Biochemist: The target is large ribosomal subunit protein mL53 from Zoopagales: MTSIVRHLTQVTATIPSMHRGNKSCRVFLARIMTDEALRSNPTCKFQVNLVDDIQQASQLHVVFRDGLKMDLATASMKPEEILEAVGKHARKLQDKADAMG

The starting nanobody, numbered sequentially, is: QVQLVESGGGLVQAGGSLRLSCAASGSLPSNYVMGWYRQAPGKQRELVAAIFSRRKPIYADSVKGRFTLSRDNAKNTVYLQMNSLKPEDTAVYYCNVEGVTDYWGQGTQVTVSS

Co-folded model of the target and the binder:
């Protein structure tokens, strides 16, 4: 399986510091930020902002190599749903790359 | 099936330092976040510092510059170096491994006297 990170240029997560709400954004990040993935695309910028605002819902901002920007309200999503949303576009980019190569 | 053993808490004067350690044993999942939360009386548990894979640790604003999280992968142990301690840092500190299943330590009390 091709790493999702190969097709990203930026991943920015905003996560509240209080232990409440779902943990999907943190779990998603742990799943994709493997040593292998980071080596495959060392130029991808990861930024995780831990904020004290109790009204802040967790959010994920993703930029793909083709310039597509995706904003996900991760507080209401399961980790699998986040992975599906981001992975769907990553697979499209991989399919285009395979057809050109 | 993961056990977390915390140590290093105690009573310290303001301006002092403590080093917490958390040793993880058992079958760690392949993708997890390891870090420290704290809970003061009457407050919600809050994330203090965490490490995602091999990235630099992230910290709550209230502890940036004073606390340092480090990891010894050979021992599956994380350390929280707490410098310039303030009375408001008084809390029970919990080690946490977060993934599909969450694992928590039993907590270690840190008390900072003025």
């Amino acid at each position: 399986m091709t790493s999702i990170v190969r097709h990203l240029t930026q991943v920015t997560a905003t996560i509240p510091s209080m232990h409440r709400g779902n943990k999907s954004c943190r779990v998603f990040l742990a799943r994709i930020m493997t040593d292998e993935a980071l080596r495959s695309n060392p130029t991808c910028k990861f930024q995780v902002n831990l904020v004290d605002d109790i009204q802040q819902a967790s959010q994920l901002h993703v930029v793909f190599r083709d310039g597509l920007k995706m904003d996900l309200a991760t507080a209401s999503m399961k980790p699998e749903e986040i992975l599906e949303a981001v992975g769907k576009h990553a697979r499209k980019l991989q399919d285009k790359a395979d057809a050109m190569g | 099936q993961v056990q977390l053993v915390e140590s290093g808490g105690g009573l310290v004067q303001a301006g002092g330092s403590l080093r917490l350690s958390c040793a993880a044993s058992g079958s760690l999942p392949s993708n997890y976040v390891m870090g420290w939360y704290r809970q003061a009386p009457g407050k919600q548990r809050e994330l203090v510092a965490a490490i995602f894979s091999r990235r630099k640790p992230i910290y709550a604003d209230s502890v940036k510059g004073r606390f340092t999280l480090s990891r010894d992968n050979a021992k599956n142990t994380v350390y929280l170096q707490m410098n310039s301690l303030k009375p408001e840092d008084t809390a029970v500190y919990y080690c946490n491994v977060e993934g599909v299943t969450d694992y928590w330590g039993q907590g270690t009390q840190v008390t900072v006297s003025s």

Structural biologist: All structures and binding outcomes here are computed estimates, and none has been measured.

Biochemist: Is R55N, in the binder's CDR2, beneficial, detrimental or neutral?

Structural biologist: Detrimental, by prediction. R55 lies against the target's M33, L38 and F46, while the mutant has no reliable docking position. Asparagine probably lacks the reach to cover that hydrophobic patch.

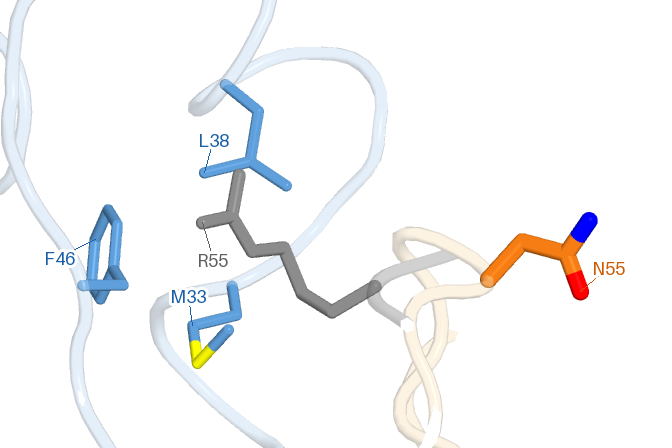
R55N beside the target's M33, L38 and F46, with the old side chain gray, the new one orange and target residues blue. In every panel, a dashed line is a polar contact in that particular model; the text follows the consensus of the predictions, so the two can differ.

Biochemist: Does E98D, in CDR3, damage the interface?

Structural biologist: Yes, predicted binding suffers. E98 rests against the target's K23 and R26, forming a salt bridge with R26. Aspartate keeps the charge but is one carbon shorter, and the pose becomes uncertain, suggesting that length matters.

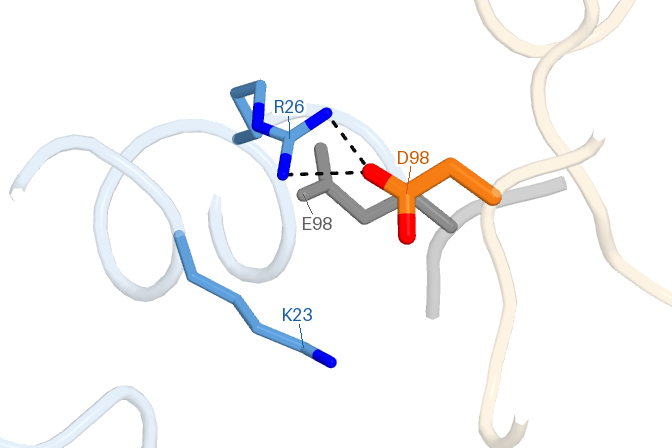
E98D with the target's K23 and R26.

Biochemist: Which binds more tightly, the CDR2 mutant F52Q or the template, our best design so far?

Structural biologist: The template is expected to. F52 nestles against the target's R26, L29 and M33. Glutamine gives no dependable pose, presumably because a polar amide cannot replace the ring's broad nonpolar surface.

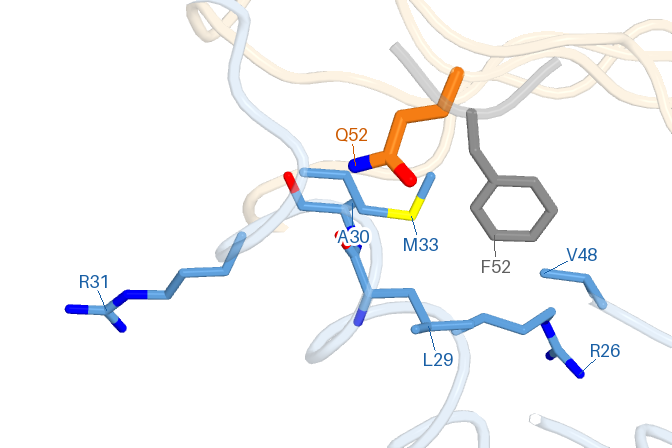
F52Q, laid onto the earlier design's pose, with the target's R26, L29, A30, R31, M33 and V48.

Biochemist: Does Y32F, in CDR1, make a better binder?

Structural biologist: No, a poorer one in the prediction. Y32 only grazes the target's A30, yet removing its hydroxyl leaves the docking uncertain. The contacts don't explain why.

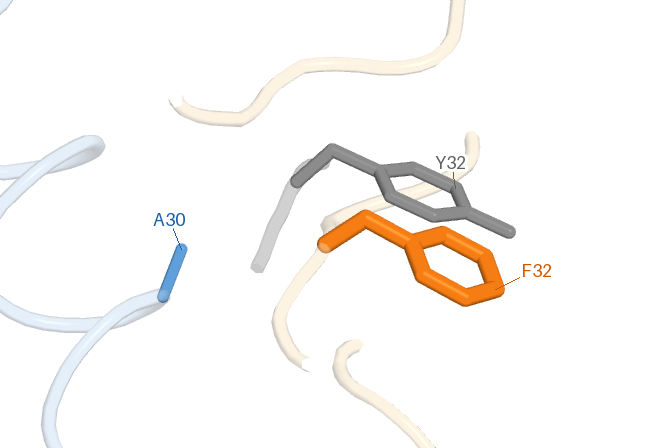
Y32F near the target's A30.

Biochemist: Can S53N, in CDR2, be regarded as beneficial?

Structural biologist: Yes, it is predicted to help, and it enters the template. Serine brushes the target's M33, T34 and D35, and asparagine brushes only M33 and D35. The amide offers more hydrogen-bonding options, but these light contacts don't account for the gain.

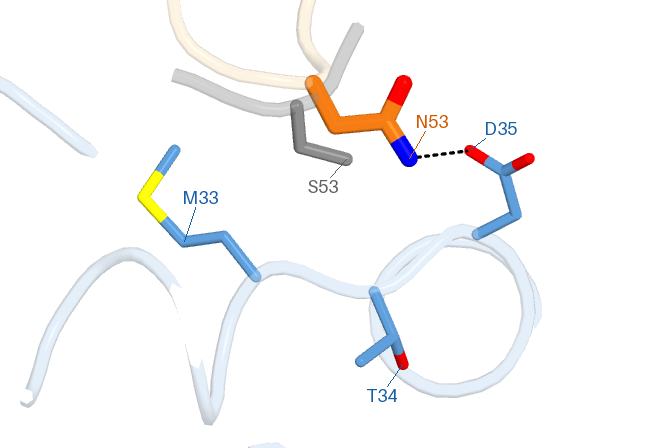
S53N with the target's M33, T34 and D35.

Biochemist: How would you label K56L, also in CDR2?

Structural biologist: Beneficial in the model, so it is kept. Lysine has no lasting target contact, whereas leucine settles against the target's M33, a natural hydrophobic partner. The binder's N53 also gains a hydrogen bond to the M33 backbone, and R55 a salt bridge with the target's D35, so leucine may steady the whole loop.

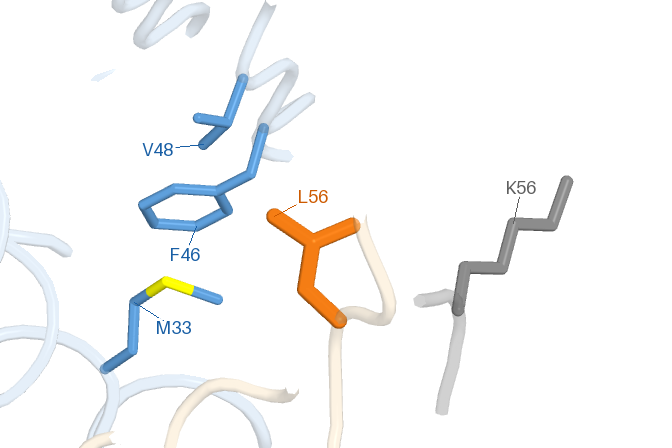
K56L with the target's M33, F46 and V48.

Biochemist: Does D102P, in CDR3, harm the interface?

Structural biologist: Yes, predicted binding suffers badly. D102 lies against the target's K23 and forms a salt bridge with it. Proline removes that charge and constrains the backbone, and either could explain why no convincing pose remains.

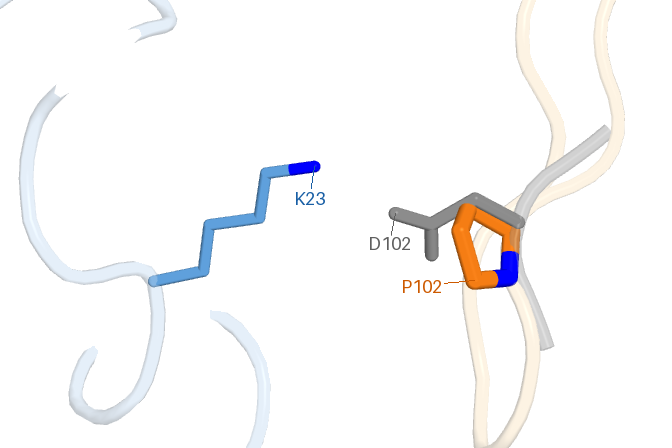
D102P with the target's K23.

Biochemist: How does the CDR1 pair Y32D and V33A compare with the template?

Structural biologist: The template is predicted to bind far more tightly. Y32 skims the target's A30 and V33 leans on its R26, while the double mutant cannot be placed reliably. Both mutations remove nonpolar bulk, but their effects can't be separated.

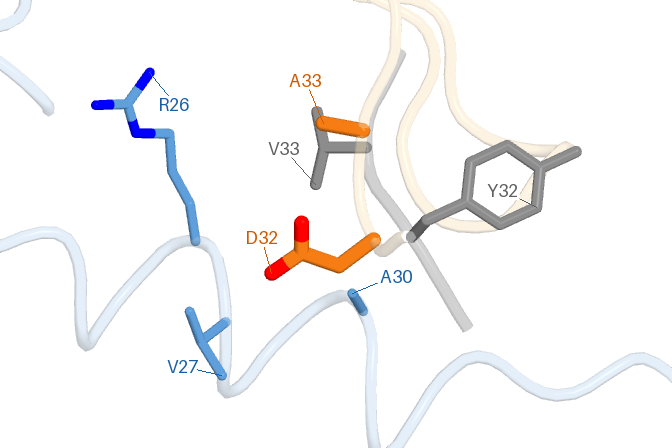
Y32D and V33A with the target's R26, V27 and A30.

Biochemist: On the current template, does E98D give a better binder?

Structural biologist: No, the prediction is far poorer. Glutamate still contacts the target's K23 and pairs with R26, and aspartate again leaves the pose unresolved. The CDR2 improvements apparently cannot compensate for the shorter reach.

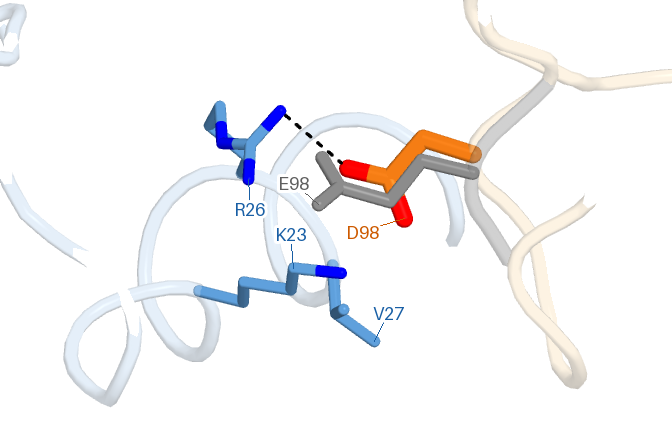
E98D with the target's K23, R26 and V27.

Biochemist: Is Y32K good for engaging the target?

Structural biologist: No, it is modelled as detrimental. Lysine, like tyrosine, only grazes the target's A30, although the binder's N53 loses a hydrogen bond to the A30 backbone. With phenylalanine also faring worse, tyrosine may support the binding loops indirectly.

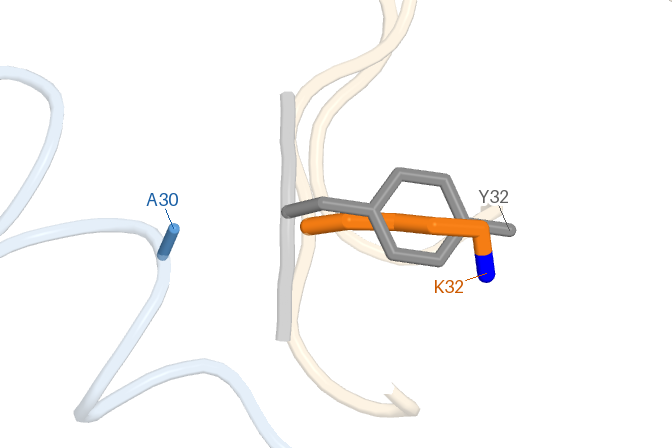
Y32K near the target's A30.

Biochemist: Is I58S, in CDR2, helpful, harmful or neutral?

Structural biologist: Helpful, as computed, and it is carried forward. Isoleucine contacts the target's strand residues V48 and L50, and serine only V48. The binder's F52 also loses contact with the target's M33, and E98 with K23. However, the binder's D61 and S62 gain backbone hydrogen bonds with the target's L50 and D52, respectively. The smaller side chain may let the backbones approach, even though D61 then sits near the like-charged D52.

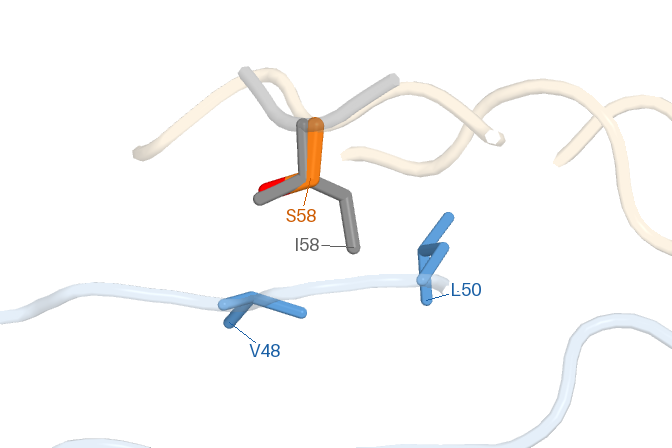
I58S with the target's V48 and L50.

Biochemist: Do R54G in CDR2 and V100D in CDR3 together damage the interface?

Structural biologist: No, they are predicted to benefit binding, and both join the template. R54 has no persistent target contact in this template, nor does glycine. V100 just brushes the target's K23, whereas aspartate forms a salt bridge with its R31. The binder's F52 picks up the target's A30 and E98 regains K23, though the N53 bond to A30 and the S62 bond to D52 are lost. Another acid facing this basic helix makes chemical sense, but neither mutation can be credited alone.

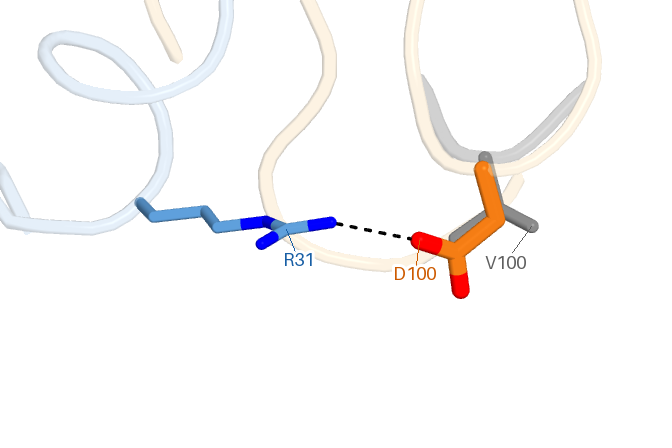
V100D with the target's R31.

Biochemist: Which binds more tightly, V33I or the template?

Structural biologist: The template, by a wide predicted margin. Isoleucine keeps valine's contact with the target's R26 and adds A30, which the binder's N31 now touches too. But the binder loses F52's contact with A30, E46's with S17, and G99's backbone hydrogen bond to K23. One extra carbon may be enough to push it out of position.

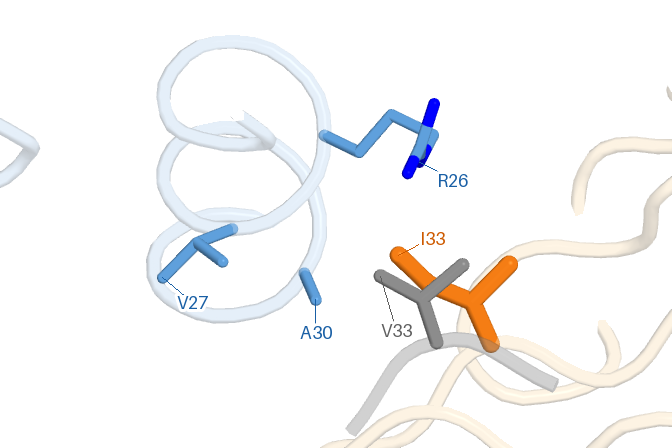
V33I with the target's R26, V27 and A30.

Biochemist: Is the N53Y version a better binder?

Structural biologist: No, it is expected to be much poorer. N53 sits against the target's A30 and hydrogen-bonds to the M33 backbone. Tyrosine bonds to the R26 backbone instead and covers L29, A30 and M33. The binder's S58 gains contacts with the target's strand, but N31, V33 and E46 come away from the target's R31, R26 and S17. The ring seems to win local contacts by displacing the rest.

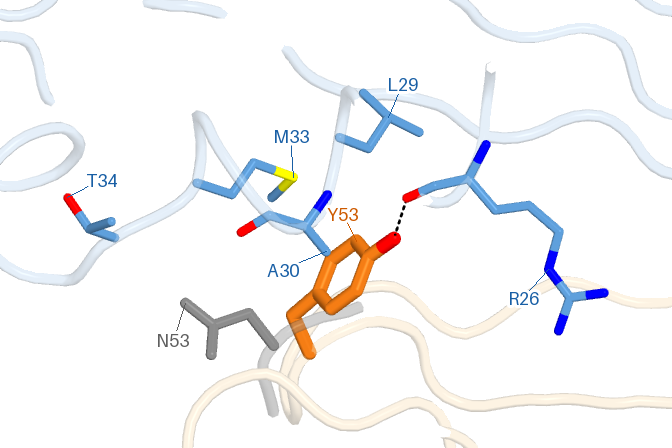
N53Y with the target's R26, L29, A30, M33 and T34.

Biochemist: Can D100G with D102P be considered beneficial?

Structural biologist: No, the pair is strongly detrimental in the prediction. The salt bridges to the target's R31 and K23 disappear, and both new residues merely skim K23. The binder's G99 also loses its hydrogen bond to K23. This fits a need for acids in CDR3, but since D102P alone is already costly, the share due to D100G is unknown.

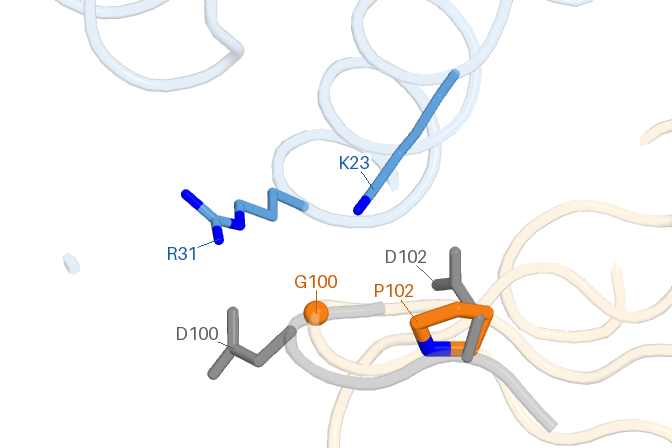
D100G and D102P with the target's K23 and R31.

Biochemist: What label fits V33Y combined with R55Y?

Structural biologist: Highly detrimental, as modelled. Y33 contacts the target's R26, as valine does. R55 lies along the target's M33, D35 and L38, while Y55 keeps L38, loses M33 and trades the D35 salt bridge for a hydrogen bond. The lost charge or the bulk at position 33 could be responsible.

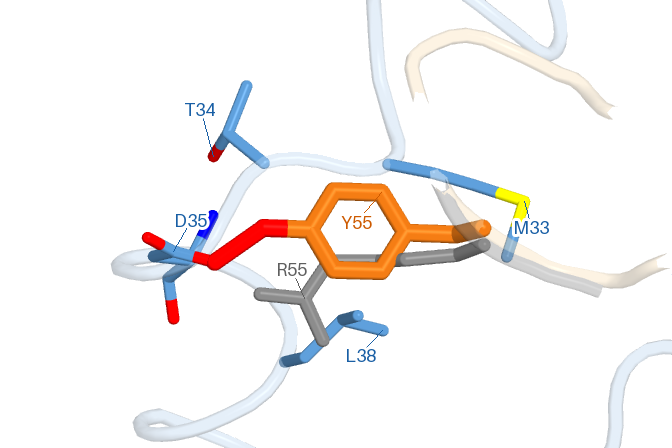
R55Y with the target's M33, T34, D35 and L38.

Biochemist: Does N31F, in CDR1, together with L56F hurt the interface?

Structural biologist: Yes, predicted binding falls sharply. F31 keeps asparagine's contact with the target's R31 and adds A30. F56 stays on the target's M33 but swaps F46 for L38, which the binder's R55 no longer touches. The ring may crowd R55, and new contacts from the binder's N53 and S58 don't rescue the design, but neither mutation can be singled out.

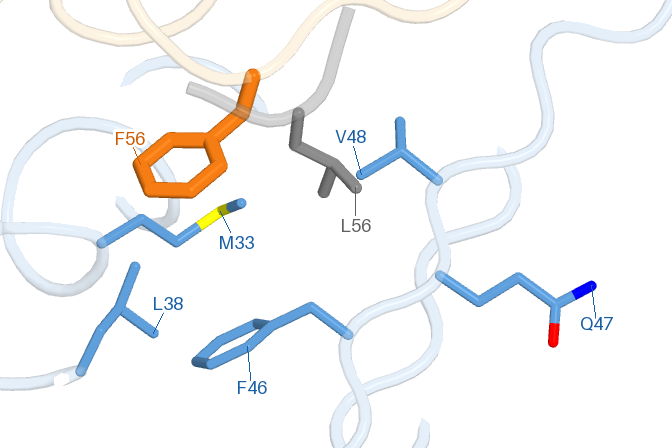
L56F with the target's M33, L38, F46, Q47 and V48.

Biochemist: Which design is best overall?

Structural biologist: The one carrying S53N, R54G, K56L, I58S and V100D. It has a confidently modelled interface and is predicted to bind far better than the start: QVQLVESGGGLVQAGGSLRLSCAASGSLPSNYVMGWYRQAPGKQRELVAAIFNGRLPSYADSVKGRFTLSRDNAKNTVYLQMNSLKPEDTAVYYCNVEGDTDYWGQGTQVTVSS

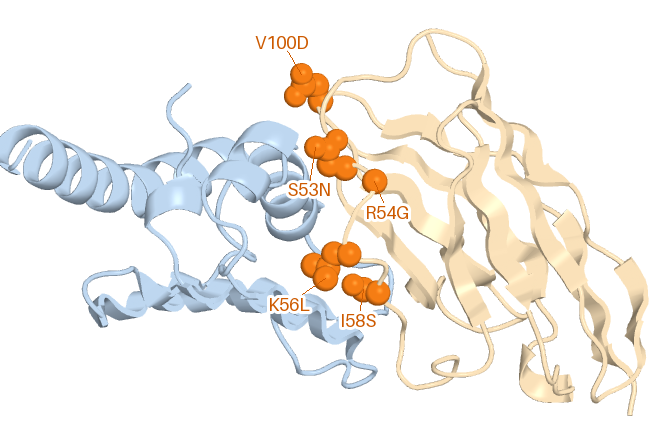
The final complex, with the target pale blue, the binder pale orange and side chains that differ from the start as orange spheres.

Biochemist: So what does this target want from a binder?

Structural biologist: The predictions favor acids in CDR3 facing the target's basic helix: a full-length glutamate at 98 for R26, aspartate at 102 for K23, and probably aspartate at 100 for R31. In CDR2 they favor F52 against the target's L29 and A30, N53 bonding to its M33 backbone, R55 reaching D35 and L38, leucine at 56 on M33 and F46, and a small serine at 58 beside V48. The framework's L47 adds a backbone hydrogen bond to the target's S17.

They also favor keeping the binder's Y32 and V33, and avoiding a shorter side chain at 55 or 98, a polar replacement for F52, proline at 102, and extra bulk at 33 or 53. On this surface, added local contacts can come at the expense of the overall fit.